The site on this STAS/SEC14 domain-containing protein from Aeromonas poses a problem of mixed chemistry. A helix displays valine, leucine, isoleucine and alanine side chains, while arginines, a lysine, aspartates and small polar residues surround them. A binder has to cover the greasy patch while accommodating charged neighbours that would otherwise be well served by water.

The target sequence is: MGLEKAHGEHTASISGQIIESKLIGSFNSEGCSIWVNSVKSLIGGLQGKPFCMLIDTRDYRGGTDDALSIANDFNRWLNHQRLIAKAHVITSQVLHDIAIKRVPQIKHQKARTFRNIEDAMAWLTDQLDLAE

The starting binder, an 80-residue minibinder, is: MTRREAVREIKRIARKPRLSERDLERLLELIYIAYFGPPDNFDPANYVDPGLVRDAWVEGDTLYVELPDGTVDALRLAAQ

Here is the predicted structure of the unmutated complex.
């Protein structure tokens, strides 16, 4: 098993119980695995507390089939975590809708789309407050 | 199929005076390729649901897509 250079860049951070992540460029399996591991590490730090996620996909440009399979498996795993709500920040609803067909596990989540970070964060903050 | 070829085909289909369900299925596949790149192993059943789009048309390098709720997305098709 050879290692491929990771493609696709991301940010991942947490503020309180909201995980924020941005996806940039095109992902291969190595790049996607790094992103998944980054986010799983943040979720682990919550030690079972409920949480929300914000995923900014405005600069996301796709992934290999293997990367999308890893993303789908990650979302399957997320569906067994205490994920309250998930916001996707997008440029186009139709682009988002066709993209998530490759990651069908997202359909089991309480997920909404937004055109900017501010509206997404406001909704997620509301969702956390309601879950308390 | 390349991103550029997908853009060309989007324009050809979106210029038709009336789009069939099969045309809409094809447009969704082509939009994916144009914006996210060709998949390694293409399987249309994994990508297309013609119910995501009610209609579409093109003006210049912009594809307009009408969603089922009547909203219209604008997708720029320019240079890939």
């Amino acid at each position: 098993m050879g290692l491929e250079k990771a493609h696709g860049e991301h940010t991942a951070s947490i503020s309180g119980q909201i995980i924020e992540s941005k996806l940039i460029g095109s992902f291969n399996s190595e790049g996607c695995s790094i992103w998944v591991n980054s986010v799983k590490s943040l979720i682990g730090g919550l030690q079972g507390k409920p949480f929300c996620m914000l995923i900014d996909t405005r600069d996301y440009r796709g992934g290999t089939d293997d990367a999308l399979s890893i993303a789908n498996d990650f979302n399957r795993w997320l569906n067994h975590q205490r994920l309250i709500a998930k916001a996707h920040v997008i440029t186009s609803q139709v682009l988002h809708d066709i993209a998530i067909k490759r990651v069908p596990q997202i359909k089991h989540q309480k997920a909404r789309t937004f055109r900017n970070i501010e509206d997404a964060m406001a909704w997620l903050t509301d969702q956390l407050d309601l879950a308390e | 199929m390349t991103r550029r070829e997908a853009v060309r085909e989007i324009k050809r289909i979106a210029r038709k005076p009336r789009l069939s369900e099969r045309d809409l299925e094809r447009l969704l596949e082509l939009i994916y390729i144009a914006y996210f790149g060709p998949p390694d192993n293409f399987d249309p059943a994994n990508y297309v649901d013609p119910g995501l789009v009610r209609d579409a048309w093109v003006e210049g390098d912009t594809l307009y897509v009408e969603l089922p709720d009547g909203t219209v997305d604008a997708l720029r098709l320019a240079a890939q």

Every structure and every effect on binding described here is computed rather than measured. Mutations are always in the binder, and each design is built on the running best and compared with it.

The first design combines Ile31Glu and Tyr47Phe. Ile31, in the binder's second helix, rests on the target's Ile98, and Tyr47, in a loop, lies against its Arg102. The variant's predicted affinity sinks far below the running best. No reliable pose emerges. A carboxylate against isoleucine would be costly to desolvate, though the two mutations cannot be separated here.

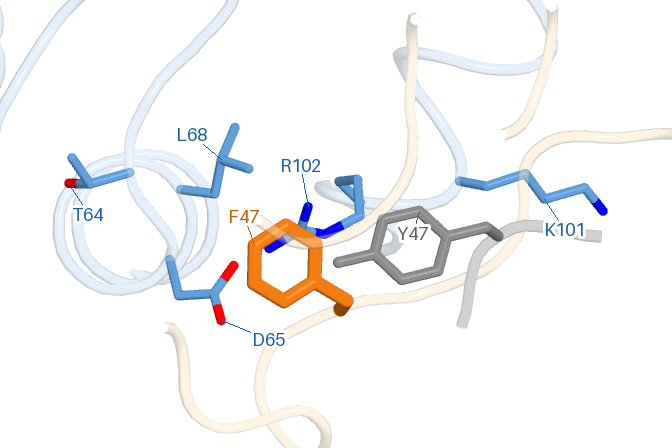
Tyr47Phe overlaid on the earlier pose near target Asp65, Lys101 and Arg102, with the old side chain gray, the new one orange and target residues blue. These views use one predicted model apiece and draw its polar contacts as dashes; the description keeps to bonds found in a majority of the models.

Next come Tyr32Ile and Asp73Leu. Tyr32 touches the target's Ile98 and hydrogen-bonds to its Arg102. Asp73, on the binder's third strand, hydrogen-bonds to the target's Ser92 and the backbone of Gln93 and Val94, and forms a salt bridge with Arg115. With these included, the binder is expected to underperform the running best badly. Its placement is uncertain, plausibly because neither aliphatic side chain can make those polar bonds.

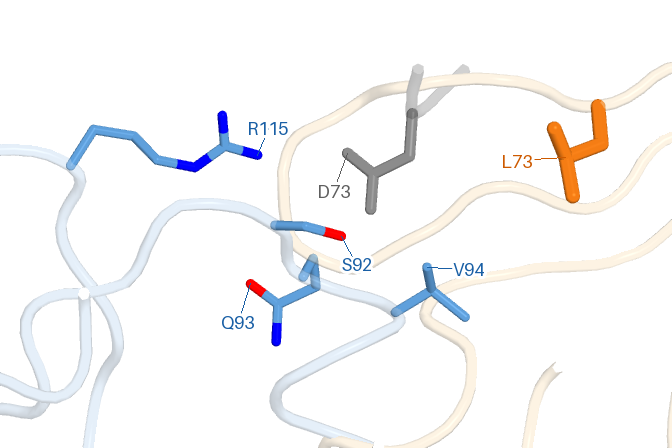
Asp73Leu overlaid on the earlier pose beside target Ser92, Gln93, Val94 and Arg115.

The third design carries Leu28Arg, Phe36Tyr and Asn46Gln. Leu28 meets the target's Ile98, Phe36 nestles among its Tyr60, Arg61, Gly62, Leu95, Ile98 and Ala99, and Asn46 grazes its Lys101 and Arg102. After these mutations, the binder is predicted to bind much more loosely. There is no dependable pose, but a charge on the greasy patch or a hydroxyl in the phenylalanine's snug site could be responsible.

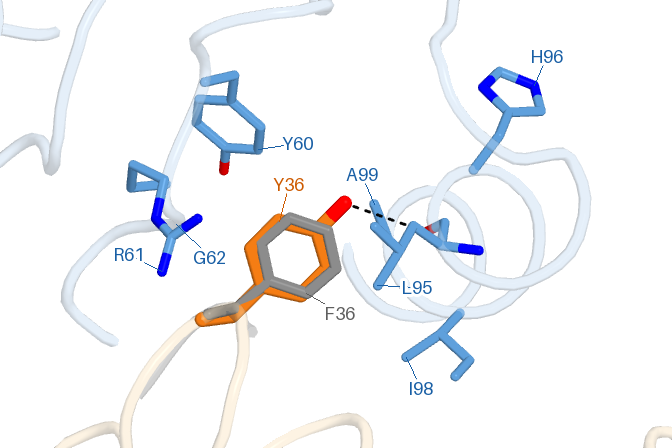
Phe36Tyr among target Tyr60, Arg61, Gly62, Leu95 and Ala99.

Asp40Lys, Leu52Gln and Leu75Tyr replace residues that touch, respectively, the target's Asp65, its Asp97, and its Val94 and Leu95. If they are introduced, binding is expected to weaken sharply. The complex is too uncertain to read. Lysine ought to suit a neighbouring aspartate, but any such benefit fails to carry this combination.

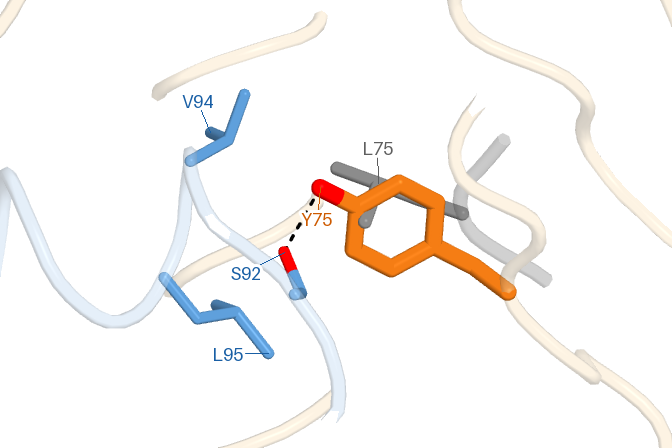
Leu75Tyr beside target Ser92, Val94 and Leu95.

The fifth design has Tyr47Arg, Leu52Arg and Leu75Phe, where the old residues contact the target's Arg102, Asp97 and the Val94–Leu95 pair, in that order. Its computed affinity probably falls below the running best. Again no pose is convincing. Repulsion from the target's Arg102 is one possibility, and crowding by the larger ring at binder position 75 is another.

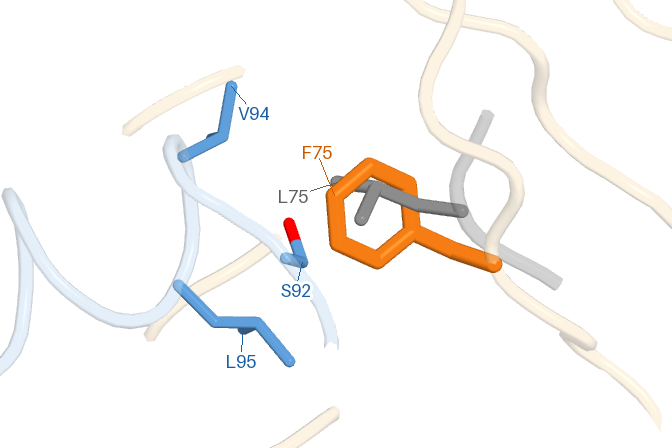
Leu75Phe next to target Ser92, Val94 and Leu95.

Asp40Ile and Tyr47Glu alter the loop residues facing the target's Asp65 and Arg102. As long as both are present, the binder is predicted to trail the running best. On paper they remove a repulsion and offer a salt bridge, but without a trustworthy pose the result goes unexplained.

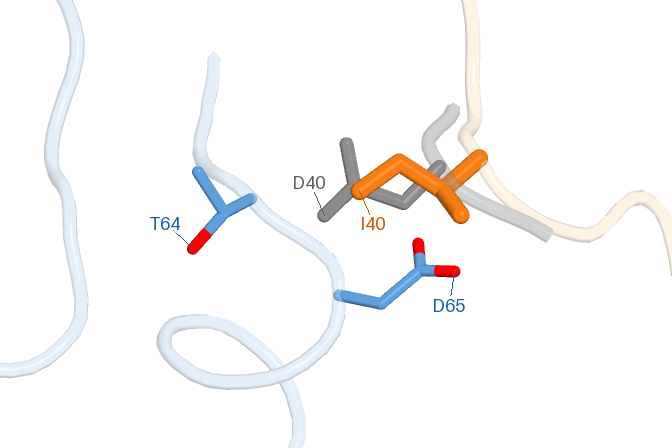
Asp40Ile overlaid on the earlier pose near target Thr64 and Asp65.

The seventh design joins Asp40Ser, Val53Glu and Asp73Phe. Asp40 adjoins the target's Asp65, Val53 brushes its Val94, and Asp73 bonds to its Ser92–Val94 stretch and Arg115. Afterwards the modelled binder holds far more loosely. It finds no settled position, and I suspect the loss of the carboxylate at 73, which the second design also removes.

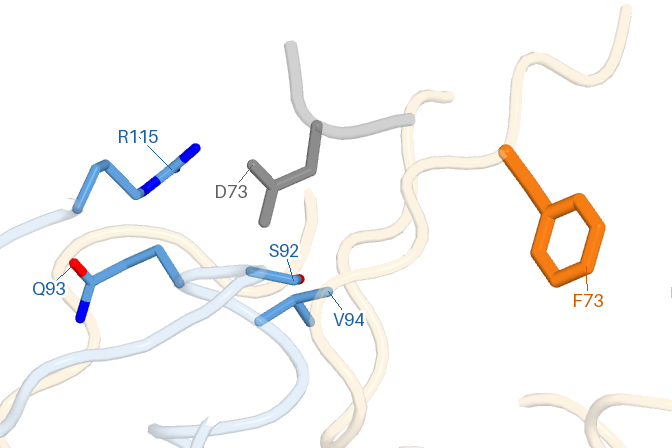
Asp73Phe overlaid on the earlier pose by target Ser92, Gln93, Val94 and Arg115.

Then come Ile31Leu, at the contact with the target's Ile98, and Pro44Ile, at a loop position with no consistent partner. If these are introduced, binding is predicted to improve, and this design becomes the running best. Leu31 still meets Ile98, and Ile44 has no steady contact. The binder's Phe42 now leans on the target's Asp65 and Leu68, while its Tyr32 lets go of Arg102. Removing the proline may let the loop settle differently, or leucine may suit the helix better.

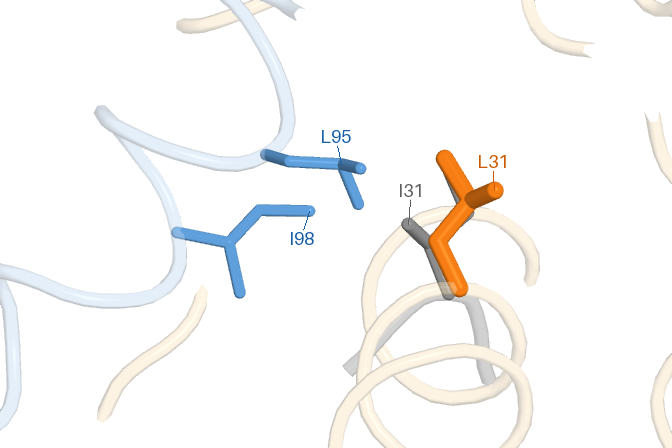
Ile31Leu beside target Leu95 and Ile98.

The ninth design makes Leu31Met, Leu52Val and Leu67Gly, replacing leucines that touch the target's Ile98, Asp97 and Gln93, respectively. Its predicted affinity drops below the running best. Met31 moves to the target's Val94 and Leu95, Val52 only skims Val94, and Gly67 has no lasting contact. Shortening two side chains probably costs packing, and glycine may also loosen the binder's second strand.

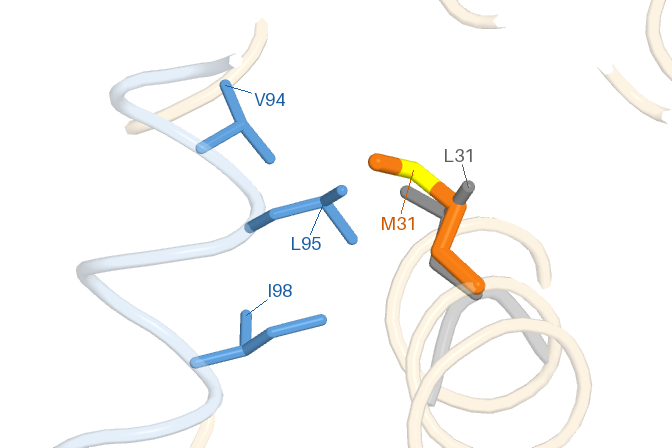
Leu31Met near target Val94, Leu95 and Ile98.

Phe42His, Asp49Glu and Leu75His follow. Phe42 lies on the target's Asp65, Leu68 and Arg102, Asp49 now scarcely reaches its Lys101, and Leu75 covers its Ser92, Val94 and Leu95. With these included, the binder is expected to outbind the running best by a wide margin, and all three are kept. His42 hydrogen-bonds to Asp65, the longer Glu49 forms a salt bridge with Lys101, and His75 bonds to Ser92 while still touching Leu95. The binder's Tyr32 regains its bond to Arg102, and its Leu28 and Leu31 shift from Ile98 to Val94 and Leu95. Better polar matching around the rim is the likely reason, though no single mutation can claim it.

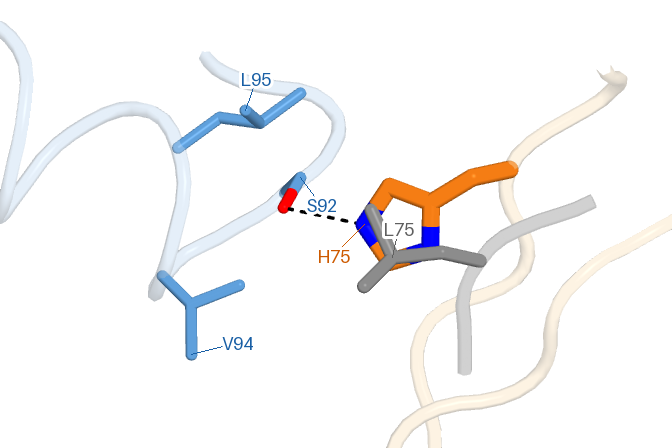
Leu75His alongside target Ser92, Val94 and Leu95.

The eleventh design contains Leu28Tyr, Ile44Val and Tyr47Phe. At this stage Leu28 touches the target's Val94, Ile44 its Ile98, and Tyr47 its Lys101 and Arg102. After these mutations, the binder is predicted to bind much more loosely. The pose shifts: Tyr28 spans Val94 and Ile98, Val44 disengages, and Phe47 ends up at the target's Ser26 and Thr64. The bulkier tyrosine or the shorter valine may upset the fit over the helix.

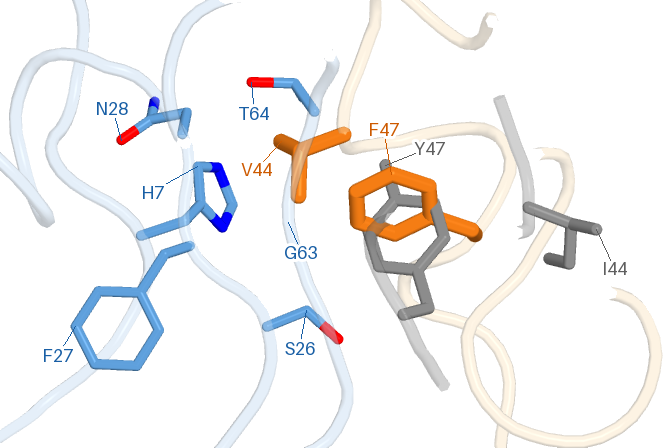
Tyr47Phe and Ile44Val, with the old binder overlaid on the new pose, near target Ser26, Phe27 and Thr64.

Leu31Asn, Asp40Glu and Leu67Ile change the residues that contact the target's Leu95, Asp65 and Gln93, respectively, with Asp40 bonding through its backbone. If they are introduced, computed binding weakens greatly. Asn31 hardly reaches Leu95, Ile67 just brushes Val94, and Glu40 stays beside Asp65, which loses its bond to the binder's His42. New hydrogen bonds appear elsewhere but apparently cannot repay the lost interactions.

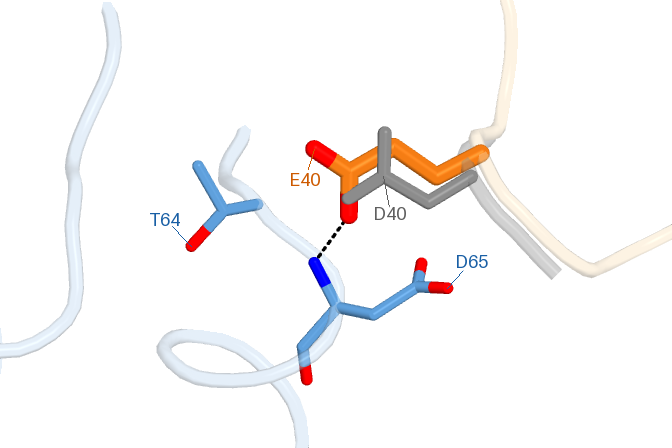
Asp40Glu beside target Thr64 and Asp65.

The thirteenth design brings Tyr32Ala, Asp40Asn and Ile44Trp. Tyr32 covers the target's Ile98 and Ala99 and bonds to its Arg102, Asp40 holds its Asp65, and Ile44 touches its Ile98. The variant's predicted affinity ends up far below the running best. The binder repositions, with Trp44 against the target's His7 and Ser26–Asn28, Ala32 bonding to Arg102 only through backbone, and Asn40 almost off Asp65. Both binder leucines, 28 and 31, lose their contacts, suggesting that the tryptophan's new patch is a poor substitute.

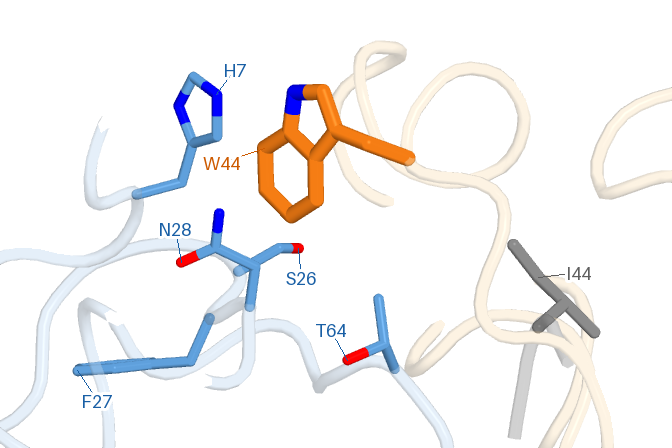
Ile44Trp, with the old binder overlaid on the new pose, by target His7, Ser26, Phe27 and Asn28.

Tyr32Arg, Phe36Arg and Asp73Glu come next. The two rings cover the target's Ile98, Ala99, Leu95 and Tyr60–Gly62 loop between them, while Asp73 pairs with its Arg115. As long as these are included, the binder is expected to fall well short of the running best. No credible pose results. The arginines are the natural suspects, since they bring positive charge to a greasy surface flanked by the target's Arg61 and Arg102.

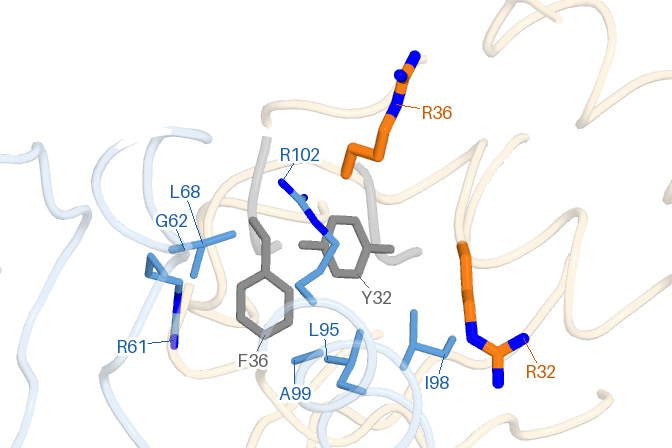
Phe36Arg and Tyr32Arg overlaid on the earlier pose among target Arg61, Leu95, Ile98, Ala99 and Arg102.

The fifteenth design has Asp40His, Tyr47Phe and Val65Ile, at residues touching the target's Asp65, its Lys101 and Arg102, and its Val94, respectively. After these mutations, predicted binding is far looser. Phe47 keeps both partners, but His40 leaves Asp65 for the target's Gly63, and Ile65 barely meets Val94. The binder's Val48 also comes off the target's Ile98, so a displaced loop may be the cause.

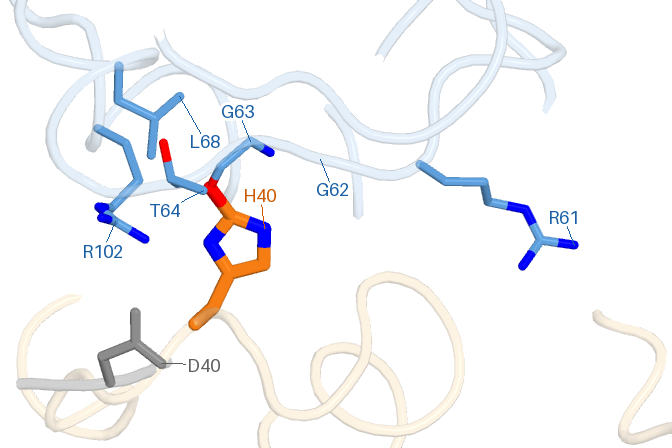
Asp40His, with the old binder overlaid on the new pose, near target Gly62, Gly63 and Thr64.

Asn41Asp, Tyr47Phe and Asp73Glu make up the next design. Asn41 bonds through its backbone to the target's Asp65, Tyr47 lies on its Lys101 and Arg102, and Asp73 engages its Ser92, Gln93 backbone and Arg115. If these are introduced, binding is expected to improve, and this becomes the running best. Asp41 keeps the backbone bond despite the like charge, and Phe47 keeps its packing. Glu73 retains the salt bridge and adds bonds to Ser92 and the Val94 backbone, while the binder's His75 releases Ser92. The longer acid may fit this site better, although it is not tested alone. The earlier losses involving Tyr47Phe or Asp73Glu probably owe more to their companion mutations.

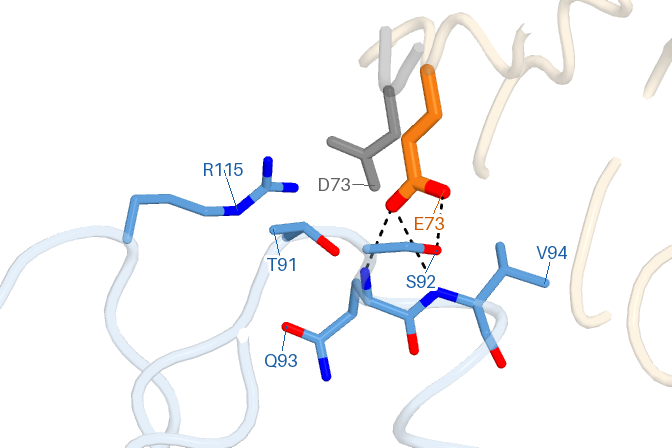
Asp73Glu beside target Ser92, Gln93, Val94 and Arg115.

The seventeenth design pairs Val65Asn with Glu73Leu. The binder's Val65 now only grazes the target's Val94, whereas Glu73 bonds to its Ser92–Val94 stretch and Arg115. Predicted affinity plunges below the running best. The pose becomes unreliable, as it does whenever a hydrophobic residue occupies position 73, presumably because the target's hydrogen-bond donors are left without a partner.

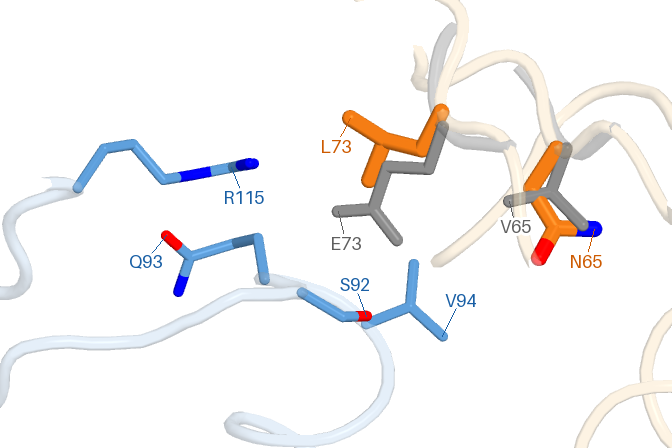
Glu73Leu and Val65Asn overlaid on the earlier pose near target Ser92, Gln93, Val94 and Arg115.

Tyr35Arg replaces a ring that hydrogen-bonds to the target's Arg61 and rests on its Leu95, and Tyr64Thr changes a binder residue with no regular target contact. With both included, the binder is predicted to track the running best closely, and neither is kept. Arg35 still lies along Arg61 and Leu95, despite the like charge and lost hydrogen bond. Its long aliphatic stem may supply the packing that matters here.

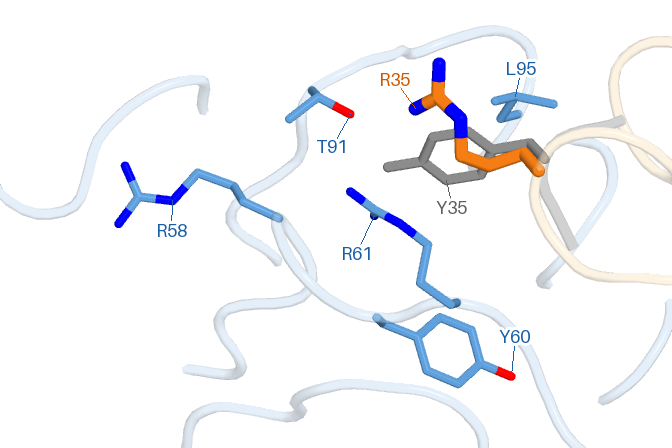
Tyr35Arg next to target Arg58, Arg61 and Leu95.

Pro39Leu, Asp40Arg and His42Arg rework the loop, where Pro39 touches the target's Arg102 and the other two engage its Asp65. After these mutations, the binder is expected to bind much more loosely. All three new residues barely reach those partners, and the binder's Asp41 loses its backbone bond to Asp65. The loop's shape seems to matter more than offering an opposite charge.

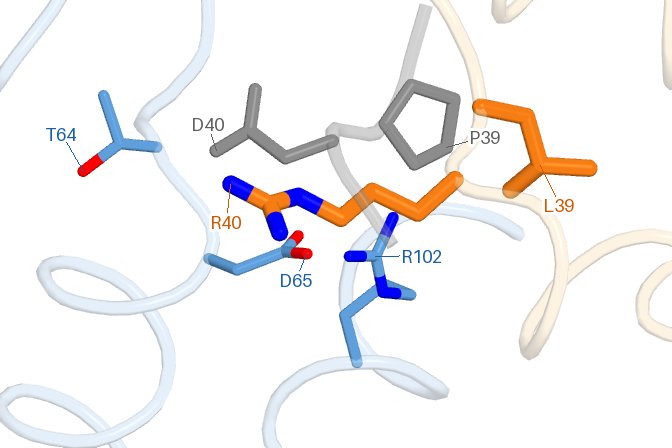
Asp40Arg and Pro39Leu near target Thr64, Asp65 and Arg102.

The best design overall is the sixteenth, carrying Ile31Leu, Asn41Asp, Phe42His, Pro44Ile, Tyr47Phe, Asp49Glu, Asp73Glu and Leu75His. It is predicted to bind far better than the start, with a confidently modelled interface.

Its sequence is: MTRREAVREIKRIARKPRLSERDLERLLELLYIAYFGPPDDHDIANFVEPGLVRDAWVEGDTLYVELPDGTVEAHRLAAQ

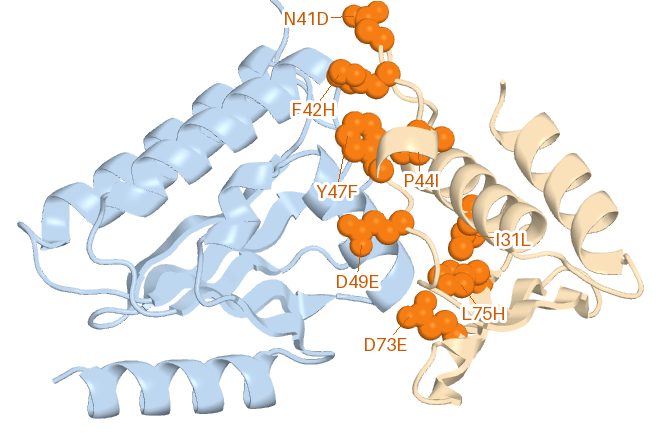
The whole final complex, with the target pale blue, the binder pale orange and side chains that differ from the start as orange spheres.

The predictions favor a nonpolar cover for the target's Val94, Leu95, Ile98 and Ala99, supplied by binder leucines 28, 31, 52 and 67, Val48, and the rings of Tyr32 and Phe36. Around it they favor well-placed polar partners: an acid at binder position 73 for the target's Ser92–Val94 stretch and Arg115, glutamate at 49 for its Lys101, and the Tyr32 hydroxyl for its Arg102. A ring at binder position 47 lies along the target's Lys101 and Arg102, histidines suit binder positions 42 and 75, and position 35 accepts tyrosine or arginine.

Since mutations always come in groups, these preferences are inferences. The modelled losses argue against putting charges into the greasy centre, trimming its side chains, or placing a hydrophobic residue at 73. They also caution against replacing the binder's Asp40 just because it faces the target's Asp65: every design that does so is predicted to bind worse, possibly because backbone hydrogen bonds there depend on the loop keeping its shape.